Scientist: The target is a pentapeptide repeat-containing protein from Alphaproteobacteria.

Target sequence: MADAPAPITRPLNVANDLSVSDIRDVDFSLFDLFAAEMMLGRSLVQGKTITGCRIQGPAVMLASTGVTFSGVNFGDNGGDIRNLILRSEGTKAIGTIPFRDCAFVNCEFYGVGFTGDAAFLEQVRALQTTSLPES

Starting binder: SEYPIIPILIFLLRQIIALKRDPGSDPRLYRAMEQNFRYYLRLYRDNEEIFRNEEFRRLYREFLAM

Predicted structure:
């Protein structure tokens, strides 16, 4: 299946600078990425292209405008899309890490949940269906 | 160092407390914030300014009582 991403096989390469806008071929926790932005006085992760990275939870991404995925593997979640997607029922997206204008290209996510608007969730659902075998 | 650990710890504590008070929230949200809080607190436990911060102490006491 040409649209299913191959696993990232390179050795562990722990990120040493998550404050840059072009993050390539490194491994990091999603919260550490957010912490790097908080160090700069920001309240969201914005304007990054993240390519070929393994991204570790535990965390939930809140995706707003301009968050896109290409060639992304969402890891082993038991094949159930609901394990990836959290609907926000409250008045706020409490407990999430907010993202805007970020592209994830050829990335793997481990232990990361996702929430956002309907267009974003449709994107995630479409990728999950394509990446997982149907019996 | 000048790493903004106190704002990060306060952020995490506020998320944890709010999630505990929201029984409809996905339990993964609470677990993620708590795990990150405990990790960062452990990593910076020798930073004496953390426990001198009044807002941190207030939130931490509330967290421990949960």
């Amino acid at each position: 299946m040409a649209d299913a991403p191959a696993p990232i096989t390179r050795p562990l390469n722990v990120a040493n600078d998550l404050s840059v806008s072009d993050i390539r071929d490194v491994d990091f926790s999603l919260f550490d990425l957010f912490a790097a932005e908080m160090m700069l006085g920001r309240s969201l992760v914005q304007g990054k292209t993240i390519t070929g990275c393994r991204i570790q939870g535990p965390a939930v991404m809140l995706a707003s405008t301009g968050v896109t995925f290409s060639g992304v593997n969402f890891g082993d979640n038991g094949g159930d899309i609901r394990n990836l997607i959290l609907r926000s029922e409250g008045t706020k997206a409490i407990g999430t890490i907010p993202f805007r204008d970020c592209a994830f290209v050829n990335c793997e996510f481990y232990g990361v949940g996702f929430t956002g608007d309907a267009a974003f969730l449709e994107q995630v659902r479409a990728l999950q269906t394509t990446s997982l075998p149907e019996s | 160092s000048e790493y903004p650990i106190i704002p990060i710890l306060i952020f995490l504590l506020r998320q944890i407390i709010a999630l505990k008070r929201d029984p409809g929230s996905d339990p993964r949200l609470y677990r993620a914030m708590e795990q990150n809080f405990r990790y960062y607190l452990r990593l910076y436990r020798d930073n004496e300014e953390i426990f001198r911060n009044e807002e941190f102490r207030r939130l931490y006491r509330e967290f421990l009582a949960m």

Every structure and binding outcome here is predicted, not measured.

In the first trial, what does P4L do in the binder's first helix?

Colleague: It is predicted to impair binding severely. P4 rests against the target's M39, and with leucine the binder cannot be placed with confidence. Leucine is also nonpolar, so proline's compact ring or its restraint on the start of the helix may be what matters.

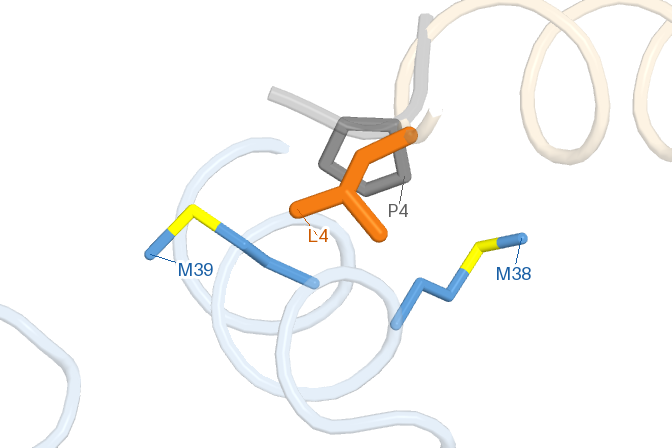
P4L overlaid on the parent's pose, with the old side chain gray, the new one orange and target residues M38 and M39 blue. Only one of the repeated predictions is pictured each time, with dashes for its possible hydrogen bonds; a bond that most other predictions lack is treated as absent in the text.

Scientist: What about L19G, farther along that helix?

Colleague: That variant is a far poorer predicted binder. L19 lies against I94 and G95 in a target loop, and no reliable pose emerges with glycine. Removing the side chain probably costs that packing and may also loosen the helix.

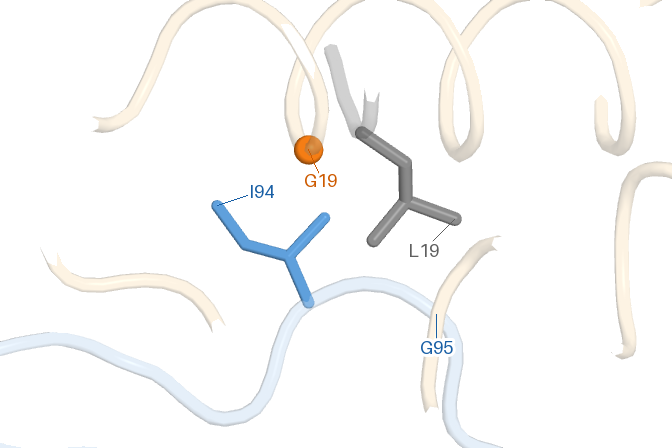
L19G beside target residues I94 and G95.

Scientist: And L12F, in the middle of the same helix?

Colleague: It is expected to hurt badly. L12 touches the target's F31, but the variant has no dependable placement. Two aromatic rings can pack well together, yet this spot may lack room for the larger, stiffer side chain.

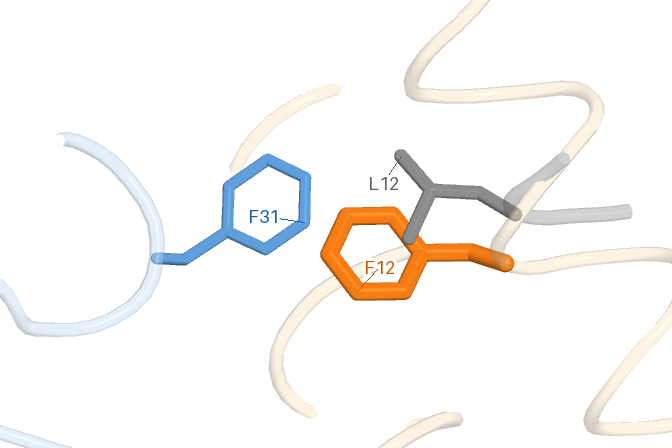
L12F with the target's F31.

Scientist: How does N36I fare in the binder's second helix?

Colleague: It is predicted to bind much more weakly. N36 sits against the target's F31 and hydrogen-bonds to the backbone of its P58. Isoleucine's side chain cannot make that bond, which may be why the pose becomes uncertain.

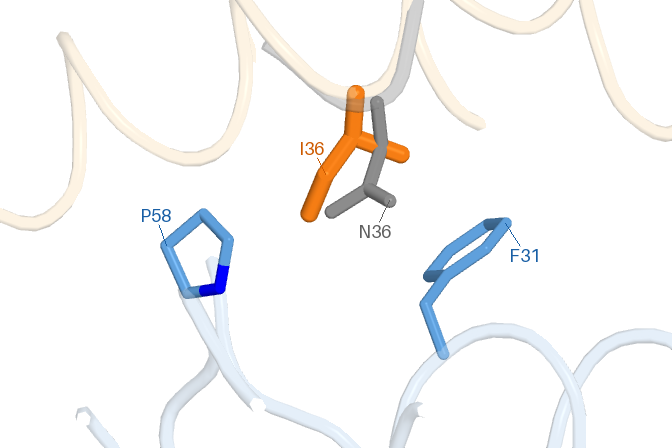
N36I overlaid on the parent's pose, near target residues F31 and P58.

Scientist: Back in the first helix, what comes of Q15E?

Colleague: It is predicted to boost binding greatly, and it joins the parent sequence. Glutamine hydrogen-bonds to the backbone of the target's G95. Glutamate also bonds there and adds contact with the neighbouring I94. The two are nearly the same size, so the gain may come from a charged carboxylate being a stronger acceptor for a backbone NH.

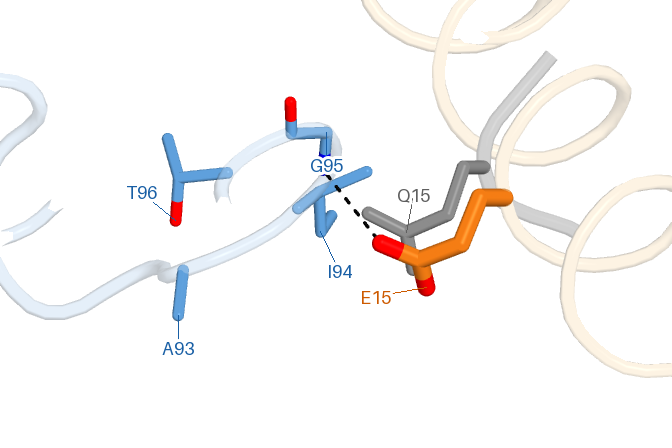
Q15E beside target residues A93, I94, G95 and T96.

Scientist: With E15 in place, what does N36I do?

Colleague: Again it is predicted to diminish binding sharply. The parent's asparagine still meets the target's F31 and P58 backbone, and isoleucine again leaves the pose in doubt. E15 apparently cannot make up for losing it.

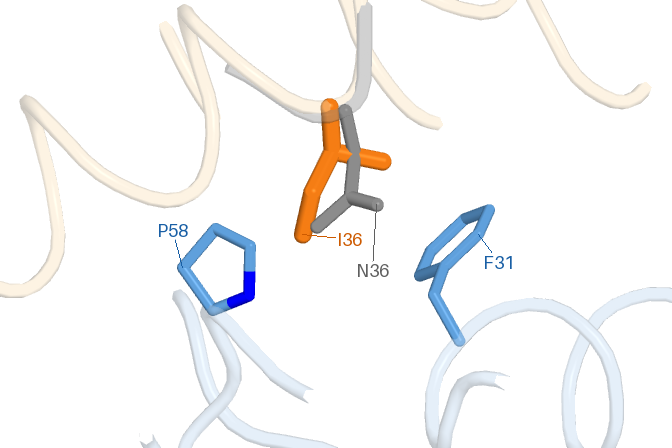
N36I overlaid on the pose of the E15 parent, with target residues F31 and P58.

Scientist: What happens with F11V in the first helix?

Colleague: The result is a much poorer predicted binder. F11 reaches across F31, F34 and M38, a hydrophobic patch on a target helix. Valine gives no trustworthy pose. It is probably too short to cover the patch, and its branching near the backbone suits a helix less well.

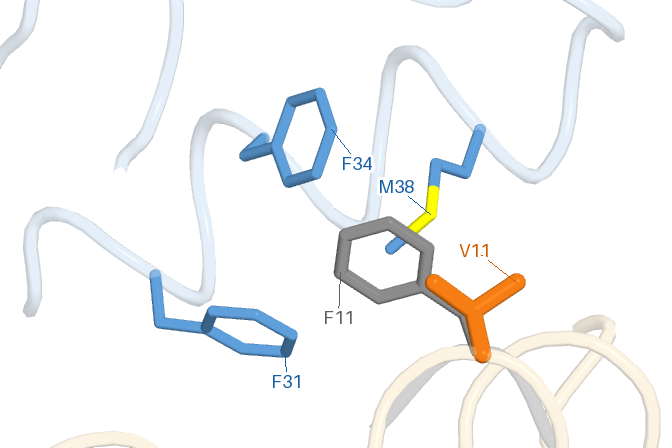
F11V with target residues F31, F34 and M38.

Scientist: And Q35Y in the second helix?

Colleague: That variant is predicted to bind more tightly and becomes the parent sequence. Both side chains contact the target's P58, so the partner is unchanged. Aromatic rings often stack well against proline, and tyrosine may offer a broader, firmer surface than glutamine.

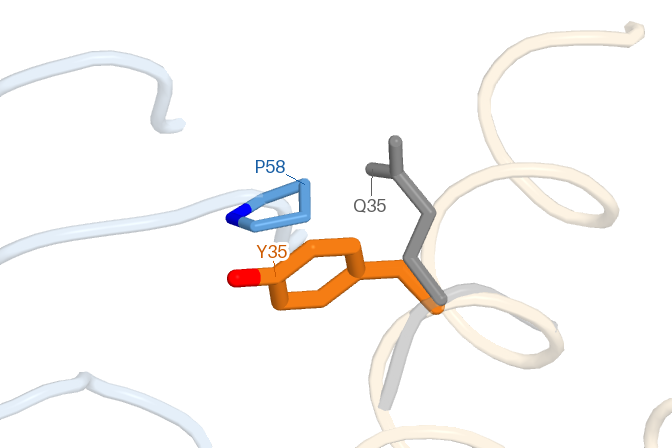
Q35Y next to the target's P58.

Scientist: What does Y35F do at that same position?

Colleague: Predicted binding is about the same, and the parent sequence keeps tyrosine. Phenylalanine lacks the hydroxyl but still lies against the target's P58, which suggests that the ring supplies the benefit.

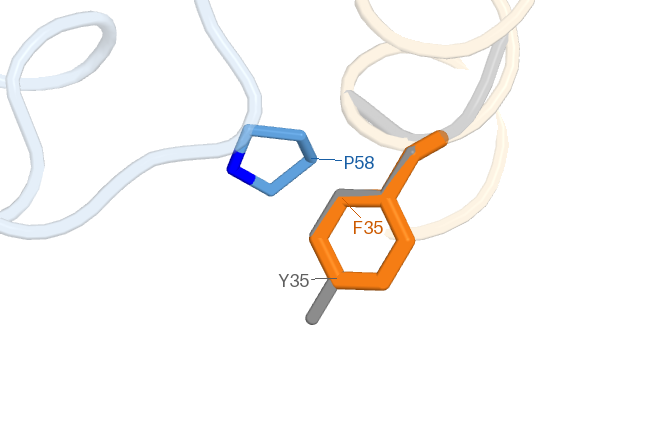
Y35F next to the target's P58.

Scientist: How does the trial of L19Y in the first helix turn out?

Colleague: The mutation is predicted to impair binding heavily. Leucine contacts the target's I94 and G95, whereas tyrosine only grazes I94. Elsewhere, binder D22 gains contact with target K92, but binder I8 loses target M39 and binder M33 loses target T96. The ring seems to fit poorly here and to disturb packing well beyond its own site.

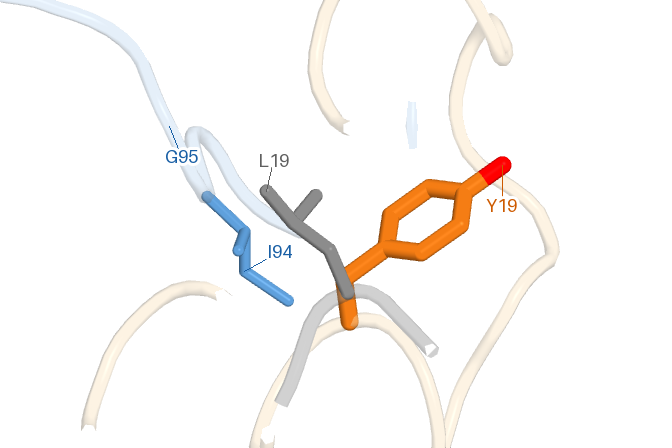
L19Y with target residues I94 and G95.

Scientist: And A18W, one residue earlier?

Colleague: It is expected to hurt a great deal. Tryptophan touches the target's I94, as alanine does, but the binder shifts and its I8 loses contact with the target's M39. Making room for the bulky ring probably displaces the far end of the helix.

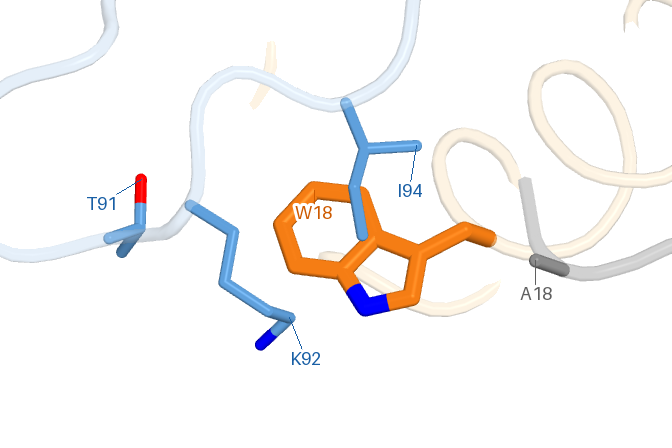
A18W near target residues T91, K92 and I94.

Scientist: What is the effect of I8M, also in the first helix?

Colleague: The variant is predicted to bind far more weakly. In the parent sequence, I8 nestles among the target's F31, A35, M38 and M39. Methionine keeps the others but loses M39. Its flexible, unbranched chain may fill this space less snugly, even though it is hydrophobic too.

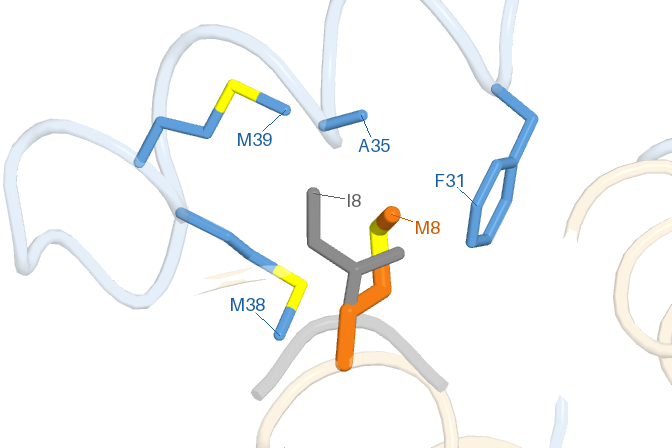
I8M among target residues F31, A35, M38 and M39.

Scientist: In the second helix, what about N36F?

Colleague: It gives a far poorer predicted binder, with no reliable placement on the target. Like isoleucine, phenylalanine cannot replace asparagine's hydrogen bond to the target's P58 backbone. Two differently shaped nonpolar residues fare alike, which points to that bond as the likely requirement.

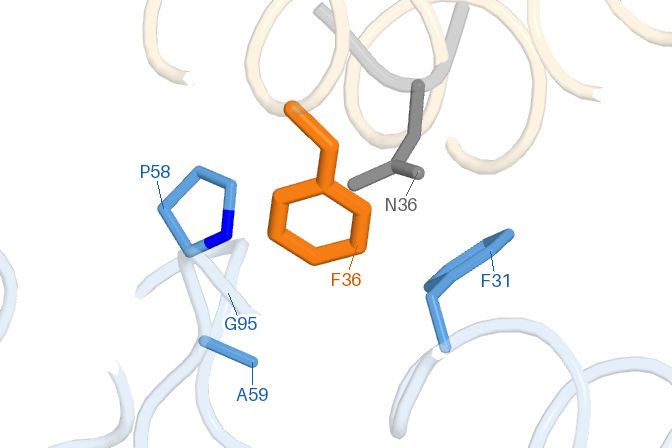
N36F with target residues F31, P58, A59 and G95.

Scientist: How does A32P fare, a turn earlier in that helix?

Colleague: It is predicted to diminish binding drastically. The binder's A32 sits against the target's P58, and with proline the complex is uncertain. Proline lacks the backbone NH that helical hydrogen bonding needs, so it probably distorts this stretch of helix.

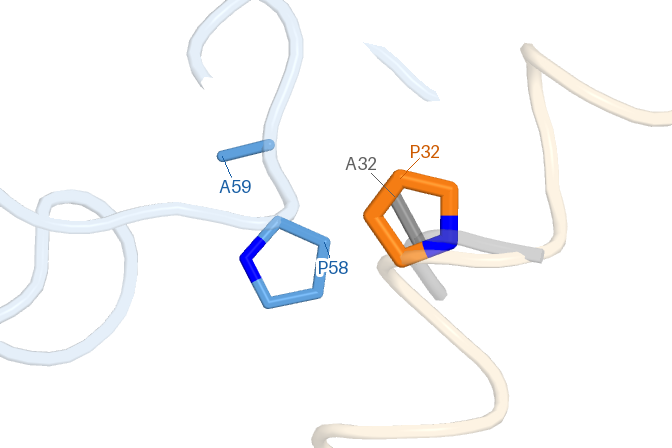
A32P overlaid on the parent's pose, beside target residues P58 and A59.

Scientist: What does L19A do in the first helix?

Colleague: It is predicted to bind much more weakly. Alanine only brushes the target's I94 and loses leucine's contact with G95. Since alanine favors helices, flexibility alone is unlikely to explain the earlier glycine result. Taken together, glycine, alanine and tyrosine suggest that the site needs leucine's size and shape.

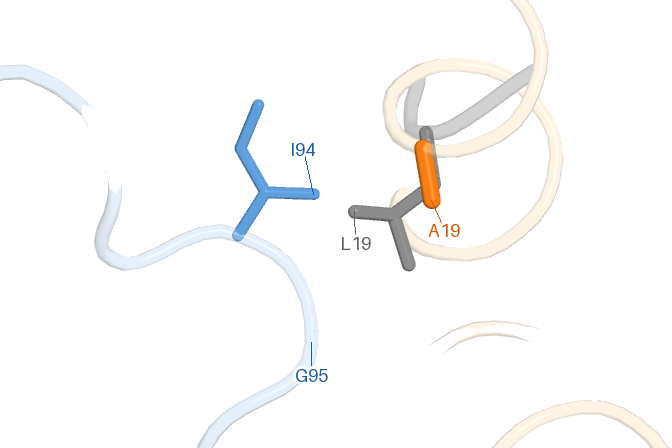
L19A beside target residues I94 and G95.

Scientist: And Y39R in the second helix?

Colleague: It is predicted to improve binding and is carried into the parent sequence. The binder's Y39 makes no consistent contact with the target. Arginine hydrogen-bonds to the target's S29 and forms a salt bridge with its D32, so a long, positively charged side chain appears to engage polar partners that tyrosine leaves unused.

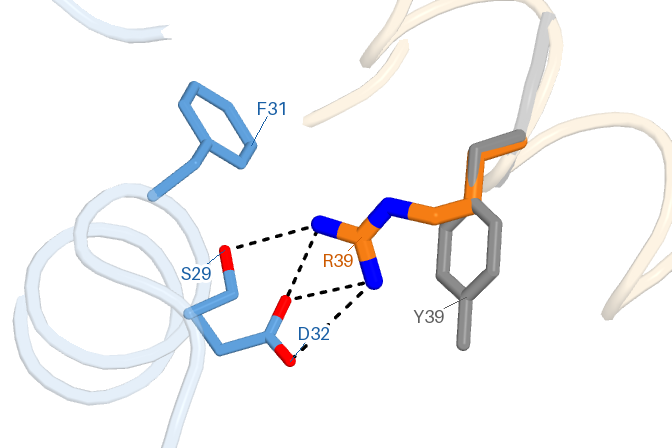
Y39R with target residues S29, F31 and D32.

Scientist: Which design is best overall?

Colleague: The one carrying Q15E, Q35Y and Y39R. It is a far better predicted binder than the starting sequence, and its interface is modelled with confidence.

Its sequence: SEYPIIPILIFLLREIIALKRDPGSDPRLYRAMEYNFRRYLRLYRDNEEIFRNEEFRRLYREFLAM

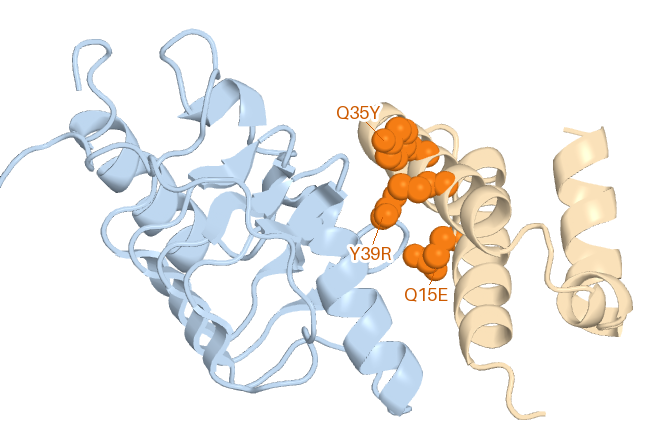
The whole final complex, with the target pale blue, the binder pale orange and the side chains that differ from the start as orange spheres.

Scientist: So what does this target want from a binder?

Colleague: The predictions favor closely fitted nonpolar side chains along the binder's first helix. P4, I8, F11 and L12 cover the target's helical patch from F31 to M39. At the target's I94 and G95 loop, they favor a small residue at binder position 18, leucine at 19, and glutamate at 15 to hydrogen-bond with the backbone.

On the second helix, they favor an aromatic ring at 35 against target P58, asparagine at 36 for that proline's backbone, and arginine at 39 for target S29 and D32. The binder's D26, R28, L29, M33 and Y40 also contact the target in the model, though no trial tests them.

The changes to avoid in the binder, as far as predicted binding goes, are shrinking F11 or L19, putting bulky rings at 12, 18 or 19, making 36 nonpolar, and placing proline at 32. Even swaps that stay nonpolar, such as P4L and I8M, are expected to hurt, so this surface appears to need a matching shape as well as hydrophobicity.